# Designing an antibody Fv against Selenoprotein W

The target was Selenoprotein W: MGLQIHVVFCGSCGYKSKFLQLKKSLEVEFPGELEITGEGTQTRSGKFEVVTKDGKVLHSKENGEGFVDNDKLQKIVAWIQAALRK

The starting Fv, numbered sequentially along each chain, was: VH: EVQLVESGGGLVQPGGSLRLSCAASGFTINKYFMNWVRQAPGKGLEWVGEITDDGDDATTHYAESVKGRFTISRDDSKNSLYLQMNSLKTEDTAVYYCARLGPPRKGAKDPEARKSPWGQGTTVTVSS VL: DIVMTQTPLSLSVTPGQPASISCKSSQSLVDSDGDSYLNWVLQKPGQSPQRLIYEASKRDSGVPDRFSGSGSGTDFTLKISRVEAEDVGVYYCMQLFGLITFGQGTKLEIK

The predicted pose of the binder on its target:
């Protein structure tokens, strides 16, 4: 079982496409090494939160980081690279 | 300073049209859900509709009482929100506010992101 | 739509006395993380609405600590420990769990 990443996003806000875009980008970078799941909230939460199974927060829109752009994607990629080396 | 300023209100006959504007300053409007709320004379607050942020495609939602007649739009280059009102009825007479109401920004470190500004309102009178 | 019911609709209070306003929703406003999607808004005479309380119990910047919000699920309360003349206005509960709806408002007057 690969490294587990979970994304909580506002389903009712239309953020599913942002989740799918992130998922695709990470799977291209780490083929076969990740297990990426997503959860769309029914509430109007405004969330886009990228976490590991053990609770490490990789990105938080709620905490002011916005969506995952290229710079923020590179930070997530670097963290995954380091985690996979262990 | 965070500020919202509405304009475009006036007197209009039933069946007429009117376009309201809301100029935002001190924040980037497409980073937040924006709302129109109205208040008929002597009455409470009534949500009119919203436009979502820059997530996927901005979507709009409306109260049933205005659906099909009102259209919310945003011009990001002008940092402005609009309400196009068509087929106006006397029941649409109200003060119209633009407001930033949610979603919650619980974890935001920027104090501006936690604010919930309202404009001063613009008055629409629909009378024959 | 989520229906918000406020009681009382009108409240006349002697200065220095407490006031309490109830807000009930037609469904739970609490998400799976335990966060409450309930705000309190005050409209003073001749002014635009302004938020007082967010997330059911958190005071906005500049709101006096005599204002407190409580509640969870479907039942929420706004309390003013000692009403002052500047507190006059109409108080609305507002939910943002779904598409926004307001309560009917509670008019607070000084007697």
């Amino acid at each position: 079982m690969g490294l587990q990443i979970h994304v909580v996003f506002c389903g009712s806000c239309g953020y599913k496409s942002k989740f799918l875009q992130l998922k695709k980008s990470l799977e291209v970078e780490f083929p076969g090494e990740l297990e990426i799941t997503g959860e769309g909230t029914q509430t109007r939460s405004g969330k886009f939160e990228v976490v590991t199974k053990d609770g490490k927060v990789l990105h938080s829109k709620e905490n002011g980081e916005g969506f995952v752009d290229n710079d923020k994607l590179q930070k997530i990629v670097a963290w995954i690279q380091a985690a996979l080396r262990k | 300073e965070v500020q919202l300023v509405e304009s475009g209100g006036g007197l209009v006959q039933p069946g007429g049209s009117l376009r309201l504007s809301c100029a935002a300053s001190g924040f980037t409007i497409n980073k937040y859900f924006m709302n129109w709320v109205r208040q008929a004379p002597g009455k409470g607050l009534e949500w009119v509709g919203e436009i979502t942020d820059d997530g996927d495609d901005a979507t709009t939602h409306y109260a049933e009482s205005v659906k099909g007649r009102f259209t919310i739009s945003r011009d990001d280059s002008k940092n402005s929100l609009y309400l196009q009102m068509n087929s106006l009825k006397t029941e649409d007479t109200a003060v119209y506010y633009c407001a930033r109401l949610g979603p919650p920004r619980k974890g935001a470190k920027d104090p501006e992101a936690r604010k919930s500004p309202w404009g001063q309102g613009t008055t629409v009178t629909v009378s024959s | 739509d989520i229906v918000m019911t406020q009681t009382p609709l009108s409240l006349s209070v002697t200065p220095g006395q407490p006031a309490s306003i109830s807000c009930k929703s037609s469904q739970s406003l609490v998400d799976s993380d335990g966060d409450s999607y309930l705000n309190w808004v005050l409209q003073k005479p001749g002014q635009s609405p302004q938020r007082l309380i967010y997330e059911a119990s958190k005071r906005d910047s500049g709101v006096p600590d005599r204002f407190s919000g409580s509640g969870s699920g479907t039942d929420f309360t706004l309390k003013i420990s000692r009403v002052e003349a500047e507190d006059v206005g109409v108080y609305y509960c507002m939910q943002l769990f779904g598409l926004i709806t307001f309560g009917q408002g509670t008019k607070l007057e000084i007697k």

All structures and outcomes here were computed, so the rankings reflect predicted interfaces and not measured affinities.

Variant 1. Heavy Gly55 to Arg, heavy Ala108 to Asp and light Leu99 to Gln ranked lower than the starting design, which remained the current lead. Heavy Gly55 had grazed target Tyr15, Lys18 and Phe67, heavy Ala108 had shared a backbone hydrogen bond with target Glu62, and light Leu99 had rested against target Arg44. The variant could not be placed reliably, but like charges near target Lys18 and Glu62 may have caused repulsion.

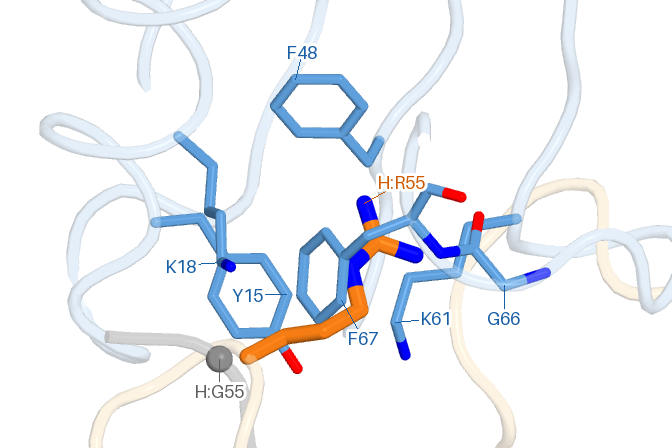
Heavy Gly55 to Arg is overlaid on the earlier pose near target Tyr15, Lys18 and Phe67, with the old side chain gray, the new one orange and the target blue. Dashes in these pictures mark polar contacts in a single prediction; the text follows the consensus of the predictions, so the two can differ.

Variant 2. With heavy Glu50 to Ile, Thr52 to Leu and Pro103 to Asp, predicted affinity decreased sharply. Heavy Glu50 had formed a salt bridge with target Arg44, which heavy Thr52 brushed, and heavy Pro103 had lain against target Ser45 and Gly46. No dependable pose emerged. Isoleucine cannot pair with a positive charge, making the salt bridge one likely loss.

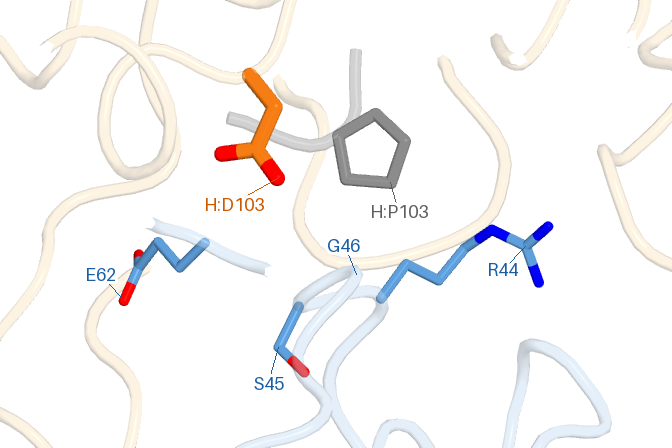
Heavy Pro103 to Asp is overlaid on the earlier pose beside target Arg44, Ser45 and Gly46.

Variant 3. Heavy Arg105 to Ile, heavy Asp110 to Asn and light Gly98 to Thr left predicted binding about unchanged. The isoleucine removed a positive charge near target Lys61, heavy 110 still had no steady contact, and light 98 still skimmed target Arg44. Neither the apparent relief of repulsion nor new contacts elsewhere brought an advance, and the mutations were not kept.

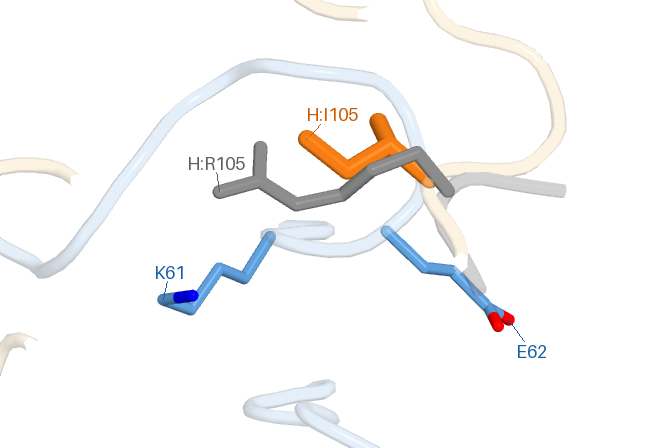
Heavy Arg105 to Ile is shown with target Lys61 and Glu62.

Variant 4. The combination of heavy Lys106 to Pro, heavy Gly107 to Asn and light Gly98 to Thr was predicted to be harmless, but was not adopted. Heavy 106 lost its packing against target Glu62, and none of the new residues held a steady contact. Within CDR-H3, heavy Pro104 and Arg105 took over from Pro103 against target Gly46 and Ser45, perhaps compensating.

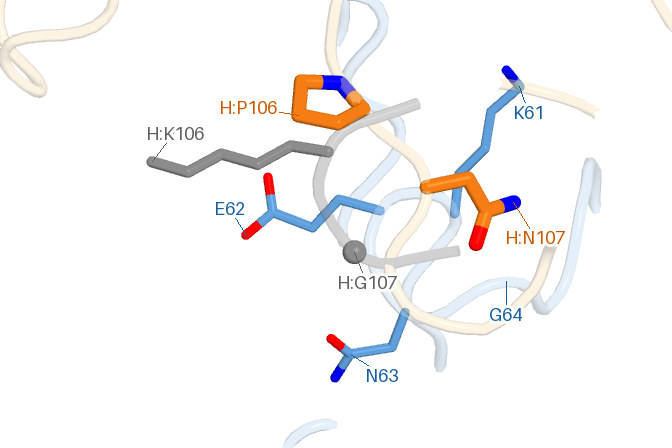
Heavy Lys106 to Pro and Gly107 to Asn appear near target Glu62 and Asn63, with the old binder overlaid on the new pose.

Variant 5. Heavy Asp53 to Tyr, light Leu96 to Asp and light Gly98 to Arg ranked far lower. Heavy Asp53, in CDR-H2, had made a hydrogen bond to target Tyr15 and a salt bridge with target Lys61, a double role that suits a small acid. Both light positions had bordered target Arg44. Without a reliable pose, the missing acid and an arginine beside another arginine were only suspects.

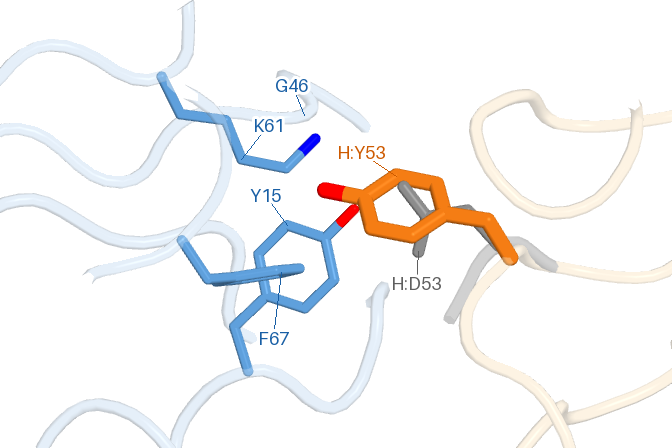
Heavy Asp53 to Tyr is overlaid on the earlier pose among target Tyr15, Lys61 and Phe67.

Variant 6. After heavy Ala108 to Ser, light Tyr37 to Thr and light Gly98 to Asp, predicted binding was essentially unchanged. Heavy 108 lost its backbone bond to target Glu62, light 37 lost its packing against target Ser45, and light Asp98 only grazed target Arg44. New packing between light Asp31 and target Thr43 may have offset the losses. The starting design stayed the current lead.

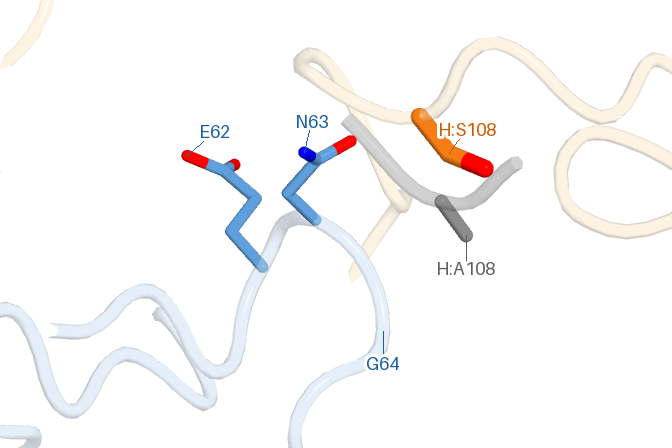
Heavy Ala108 to Ser is shown beside target Glu62, Asn63 and Gly64.

Variant 7. Heavy Ala58 to Gly, heavy Ala113 to Tyr and light Gly98 to Thr increased predicted affinity, and this variant became the current lead. Their own contacts did not explain why: neither heavy position touched the target steadily, and light Thr98 merely brushed target Gln42. The benefit may have been indirect, since heavy Phe33 and Thr52 gained packing against target Arg44 and Cys13, respectively, and heavy His61 gained a hydrogen bond to the backbone of target Ser12.

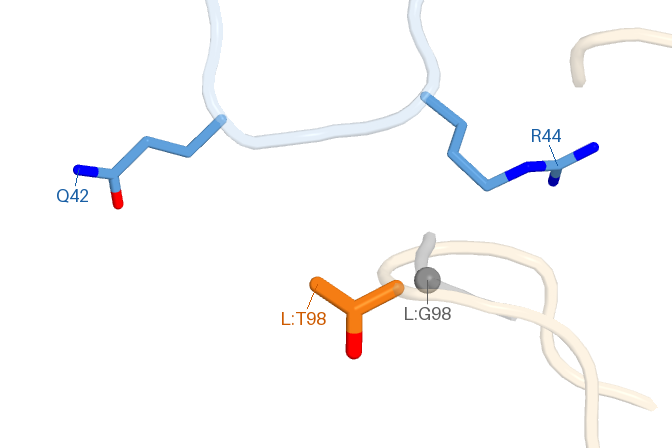
Light Gly98 to Thr is shown with target Gln42 and Arg44.

Variant 8. Heavy Met34 to Ile, Ala108 to Ser and Lys109 to Glu were together predicted to be helpful and were carried forward. Heavy Ile34 had no steady contact, while the other two lightly touched target Asn63. Elsewhere, the backbone of heavy Leu101 gained a hydrogen bond to target Arg44, suggesting that CDR-H3 had settled differently. No single mutation could be credited.

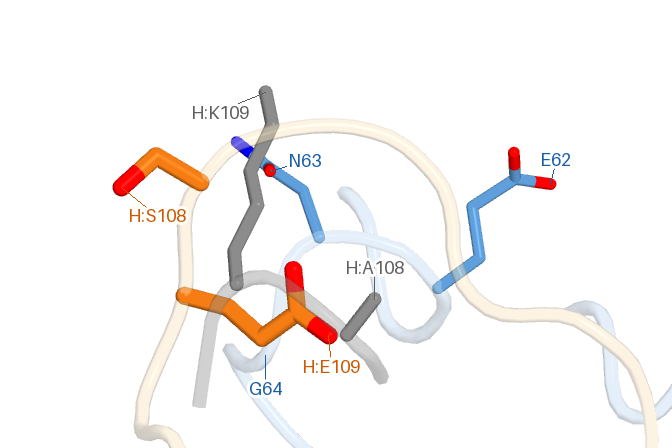
Heavy Ala108 to Ser and Lys109 to Glu appear near target Glu62 and Asn63, with the old binder overlaid on the new pose.

Variant 9. Heavy Asp53 to Thr, heavy Glu109 to Phe and light Phe97 to Tyr greatly reduced predicted binding, leaving no trustworthy pose. Threonine could not replace the salt bridge from heavy Asp53 to target Lys61. Light Phe97 had packed against target Thr43 and bonded to the backbone of target Arg44, so an added hydroxyl may also have fitted poorly. Heavy Glu109 had been peripheral.

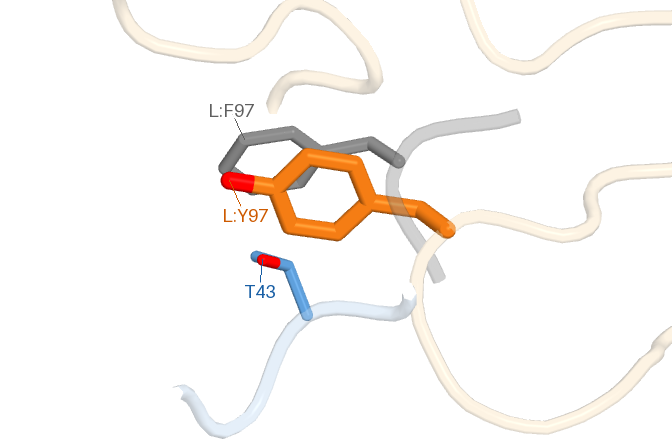
Light Phe97 to Tyr is shown beside target Thr43.

Variant 10. With heavy Lys31 to Asp, heavy Gly102 to Leu and light Leu96 to Arg, predicted affinity was much lower. Heavy Lys31 had lacked a steady contact, but light Leu96 had packed against target Arg44, with heavy Gly102 close by. The new pose was uncertain, though extra bulk and positive charge around that arginine were plausible causes.

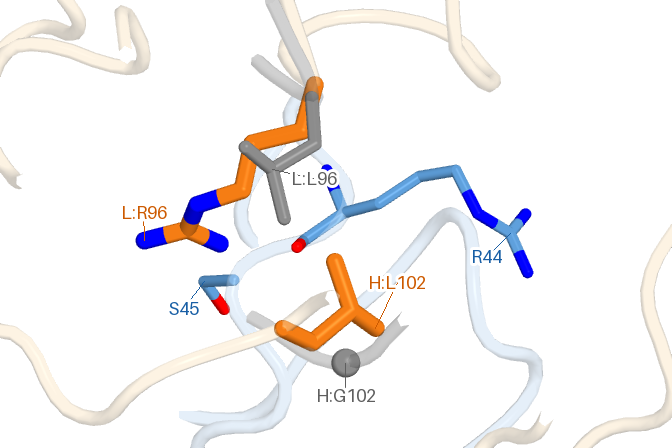
Light Leu96 to Arg and heavy Gly102 to Leu are shown with target Arg44 and Ser45.

Variant 11. Heavy Asn35 to Asp, heavy Arg105 to Ile and light Tyr37 to Ser ranked higher and became part of the current lead. Heavy Asn35, in CDR-H1, had only grazed target Arg44, whereas the similarly sized but charged aspartate formed a salt bridge with it. Heavy Ile105 removed a like charge near target Lys61, and light 37 lost contact with target Ser45. Because the same isoleucine had brought no gain in variant 3, the salt bridge seemed the likeliest contributor.

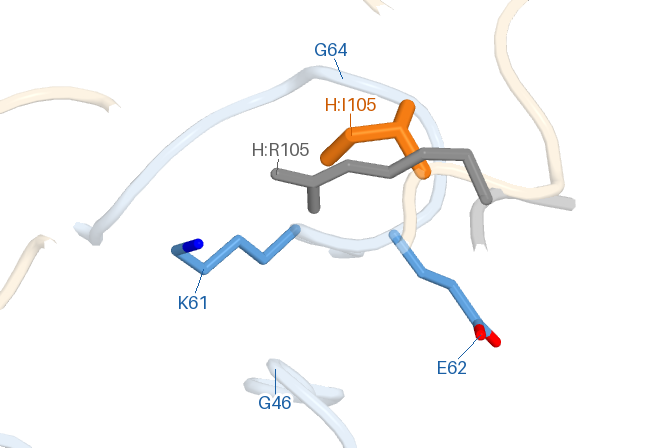
Heavy Arg105 to Ile is shown near target Lys61, Glu62 and Gly64.

Variant 12. Heavy Asp53 to Met, heavy Thr59 to Asn and light Phe97 to His were predicted to be very harmful as a set. Heavy Thr59 had hydrogen-bonded to the backbone of target Cys13 and packed against it and Gly14. With the partners of target Lys61 and Thr43 also replaced, several anchors may have failed together, although the model gave no firm pose to check.

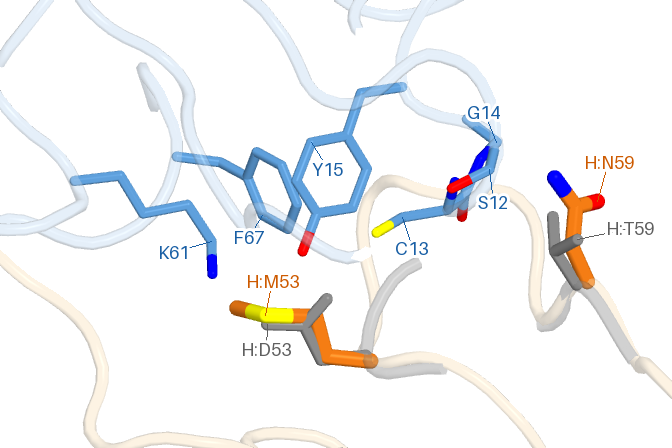
Heavy Asp53 to Met and Thr59 to Asn are overlaid on the earlier pose near target Cys13, Tyr15 and Lys61.

Variant 13. Heavy Phe33 to Glu, Gly55 to Asp and Thr59 to Tyr decreased predicted affinity steeply. Heavy Phe33 had packed against target Cys13 and Arg44, while heavy Gly55 had skimmed target Lys18. The complex could not be modelled with confidence. Losing the aromatic ring and crowding a tyrosine against target Cys13 and Gly14 may have spoiled a close fit.

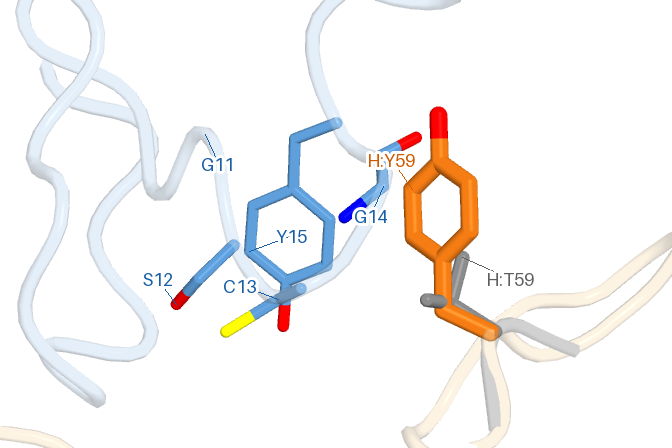
Heavy Thr59 to Tyr is overlaid on the earlier pose beside target Ser12, Cys13 and Gly14.

Variant 14. With heavy Asp35 to Asn, heavy Glu112 to Asp and light Ser32 to Asp, predicted binding was reduced. The reversion at heavy 35 removed its salt bridge to target Arg44, while the other two positions had little or no contact. This supported the value of that acid without isolating it, as heavy Tyr113 and light Leu96 also lost packing.

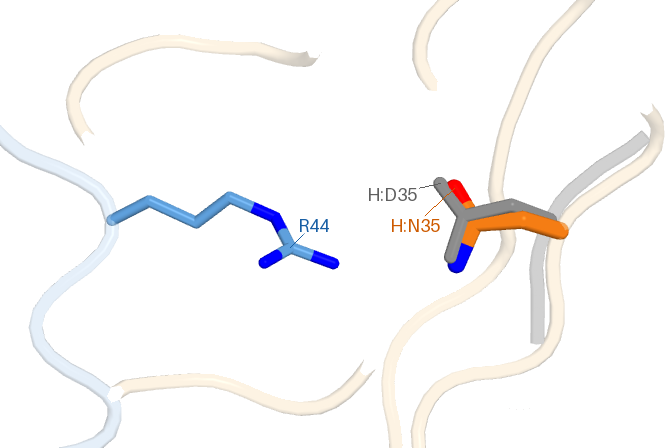
Heavy Asp35 to Asn is shown with target Arg44.

Variant 15. Heavy Asp35 to Tyr, heavy Gly107 to Tyr and light Ile100 to Asp ranked far lower. Light 100 exchanged packing against target Arg44 for a salt bridge, but heavy 35 lost its own bridge, and heavy 107 lost a backbone hydrogen bond to target Glu62. The new charge pair apparently could not make up for these losses.

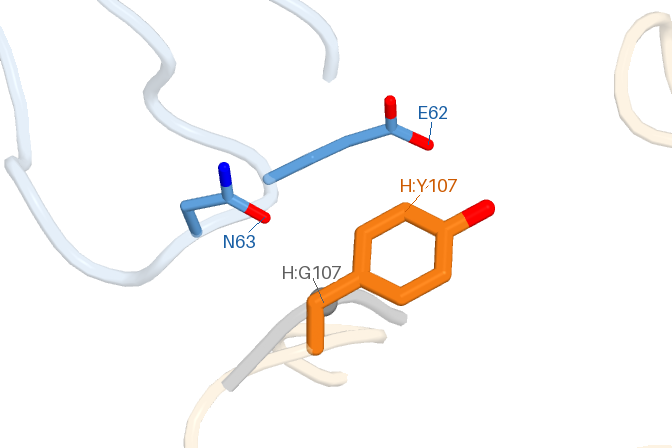
Heavy Gly107 to Tyr is shown beside target Glu62 and Asn63.

Variant 16. Light Leu96 to Glu, Thr98 to Phe and Ile100 to Asp gave a much lower predicted affinity and no reliable pose. In CDR-L3, light Leu96 and Ile100 had packed against target Arg44, and light Thr98 against target Thr43. With two heavy-chain acids already paired to that arginine, more acids may have added repulsion while removing nonpolar support.

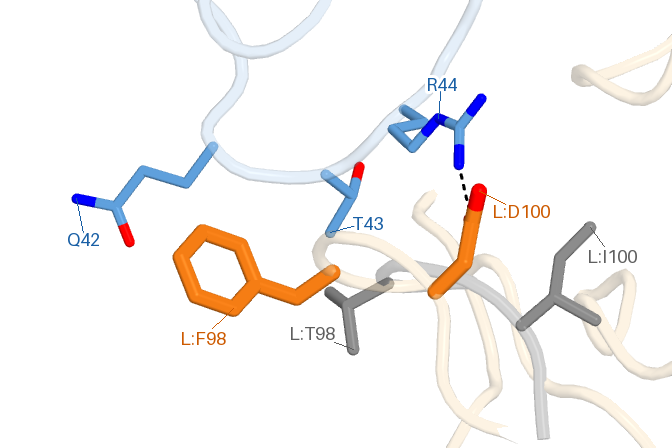
Light Thr98 to Phe and Ile100 to Asp are shown with target Gln42, Thr43 and Arg44.

Variant 17. Heavy Ser108 to Ala, heavy Tyr113 to Ala and light Thr98 to Gly, all reversions, greatly reduced predicted binding. In the current lead, heavy Tyr113 had packed against target Gly64 and hydrogen-bonded to its backbone, and light Thr98 had rested on target Thr43. The smaller residues lost these contacts, which probably mattered more than heavy 108, a marginal contact either way.

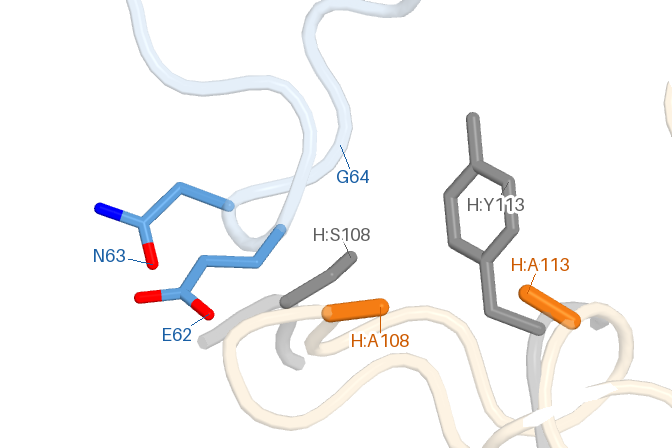
Heavy Ser108 to Ala and Tyr113 to Ala are shown near target Glu62, Asn63 and Gly64.

Variant 11 was the best overall, with a confidently predicted interface, and ranked far higher than the start: VH: EVQLVESGGGLVQPGGSLRLSCAASGFTINKYFIDWVRQAPGKGLEWVGEITDDGDDGTTHYAESVKGRFTISRDDSKNSLYLQMNSLKTEDTAVYYCARLGPPIKGSEDPEYRKSPWGQGTTVTVSS VL: DIVMTQTPLSLSVTPGQPASISCKSSQSLVDSDGDSSLNWVLQKPGQSPQRLIYEASKRDSGVPDRFSGSGSGTDFTLKISRVEAEDVGVYYCMQLFTLITFGQGTKLEIK

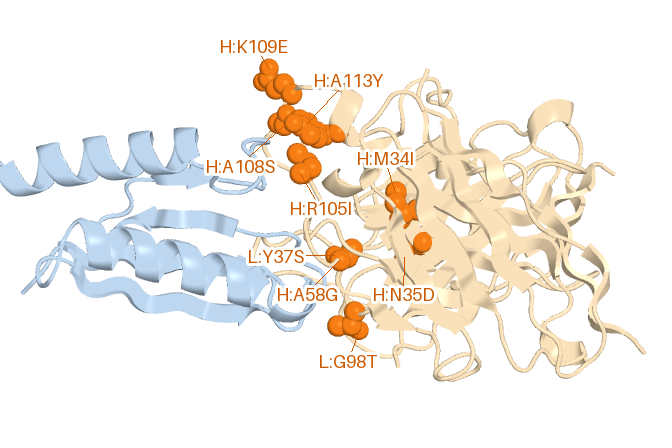
The final complex shows the target in pale blue and the binder in pale orange, with side chains that differ from the start as orange spheres.

The predictions favored a mixed pocket around target Arg44: acids at heavy 35 and 50, with nonpolar packing from heavy Phe33, light Leu96 and light Ile100. They also favored keeping a small acid at heavy 53 for target Tyr15 and Lys61, and compact threonines at heavy 52 and 59 for the backbone of target Cys13. Light Phe97 and Thr98 covered target Thr43, light Asp33 paired with target Lys47, and the long side chain of heavy Tyr113 reached target Gly64.

The predictions disfavored variants that replaced heavy Asp53, put charges at light 96 or 100, or added bulk at heavy 35, 59 or 102, while heavy 105 to 109 tolerated several substitutions. Because mutations always came in groups, these preferences for single positions remain inferences.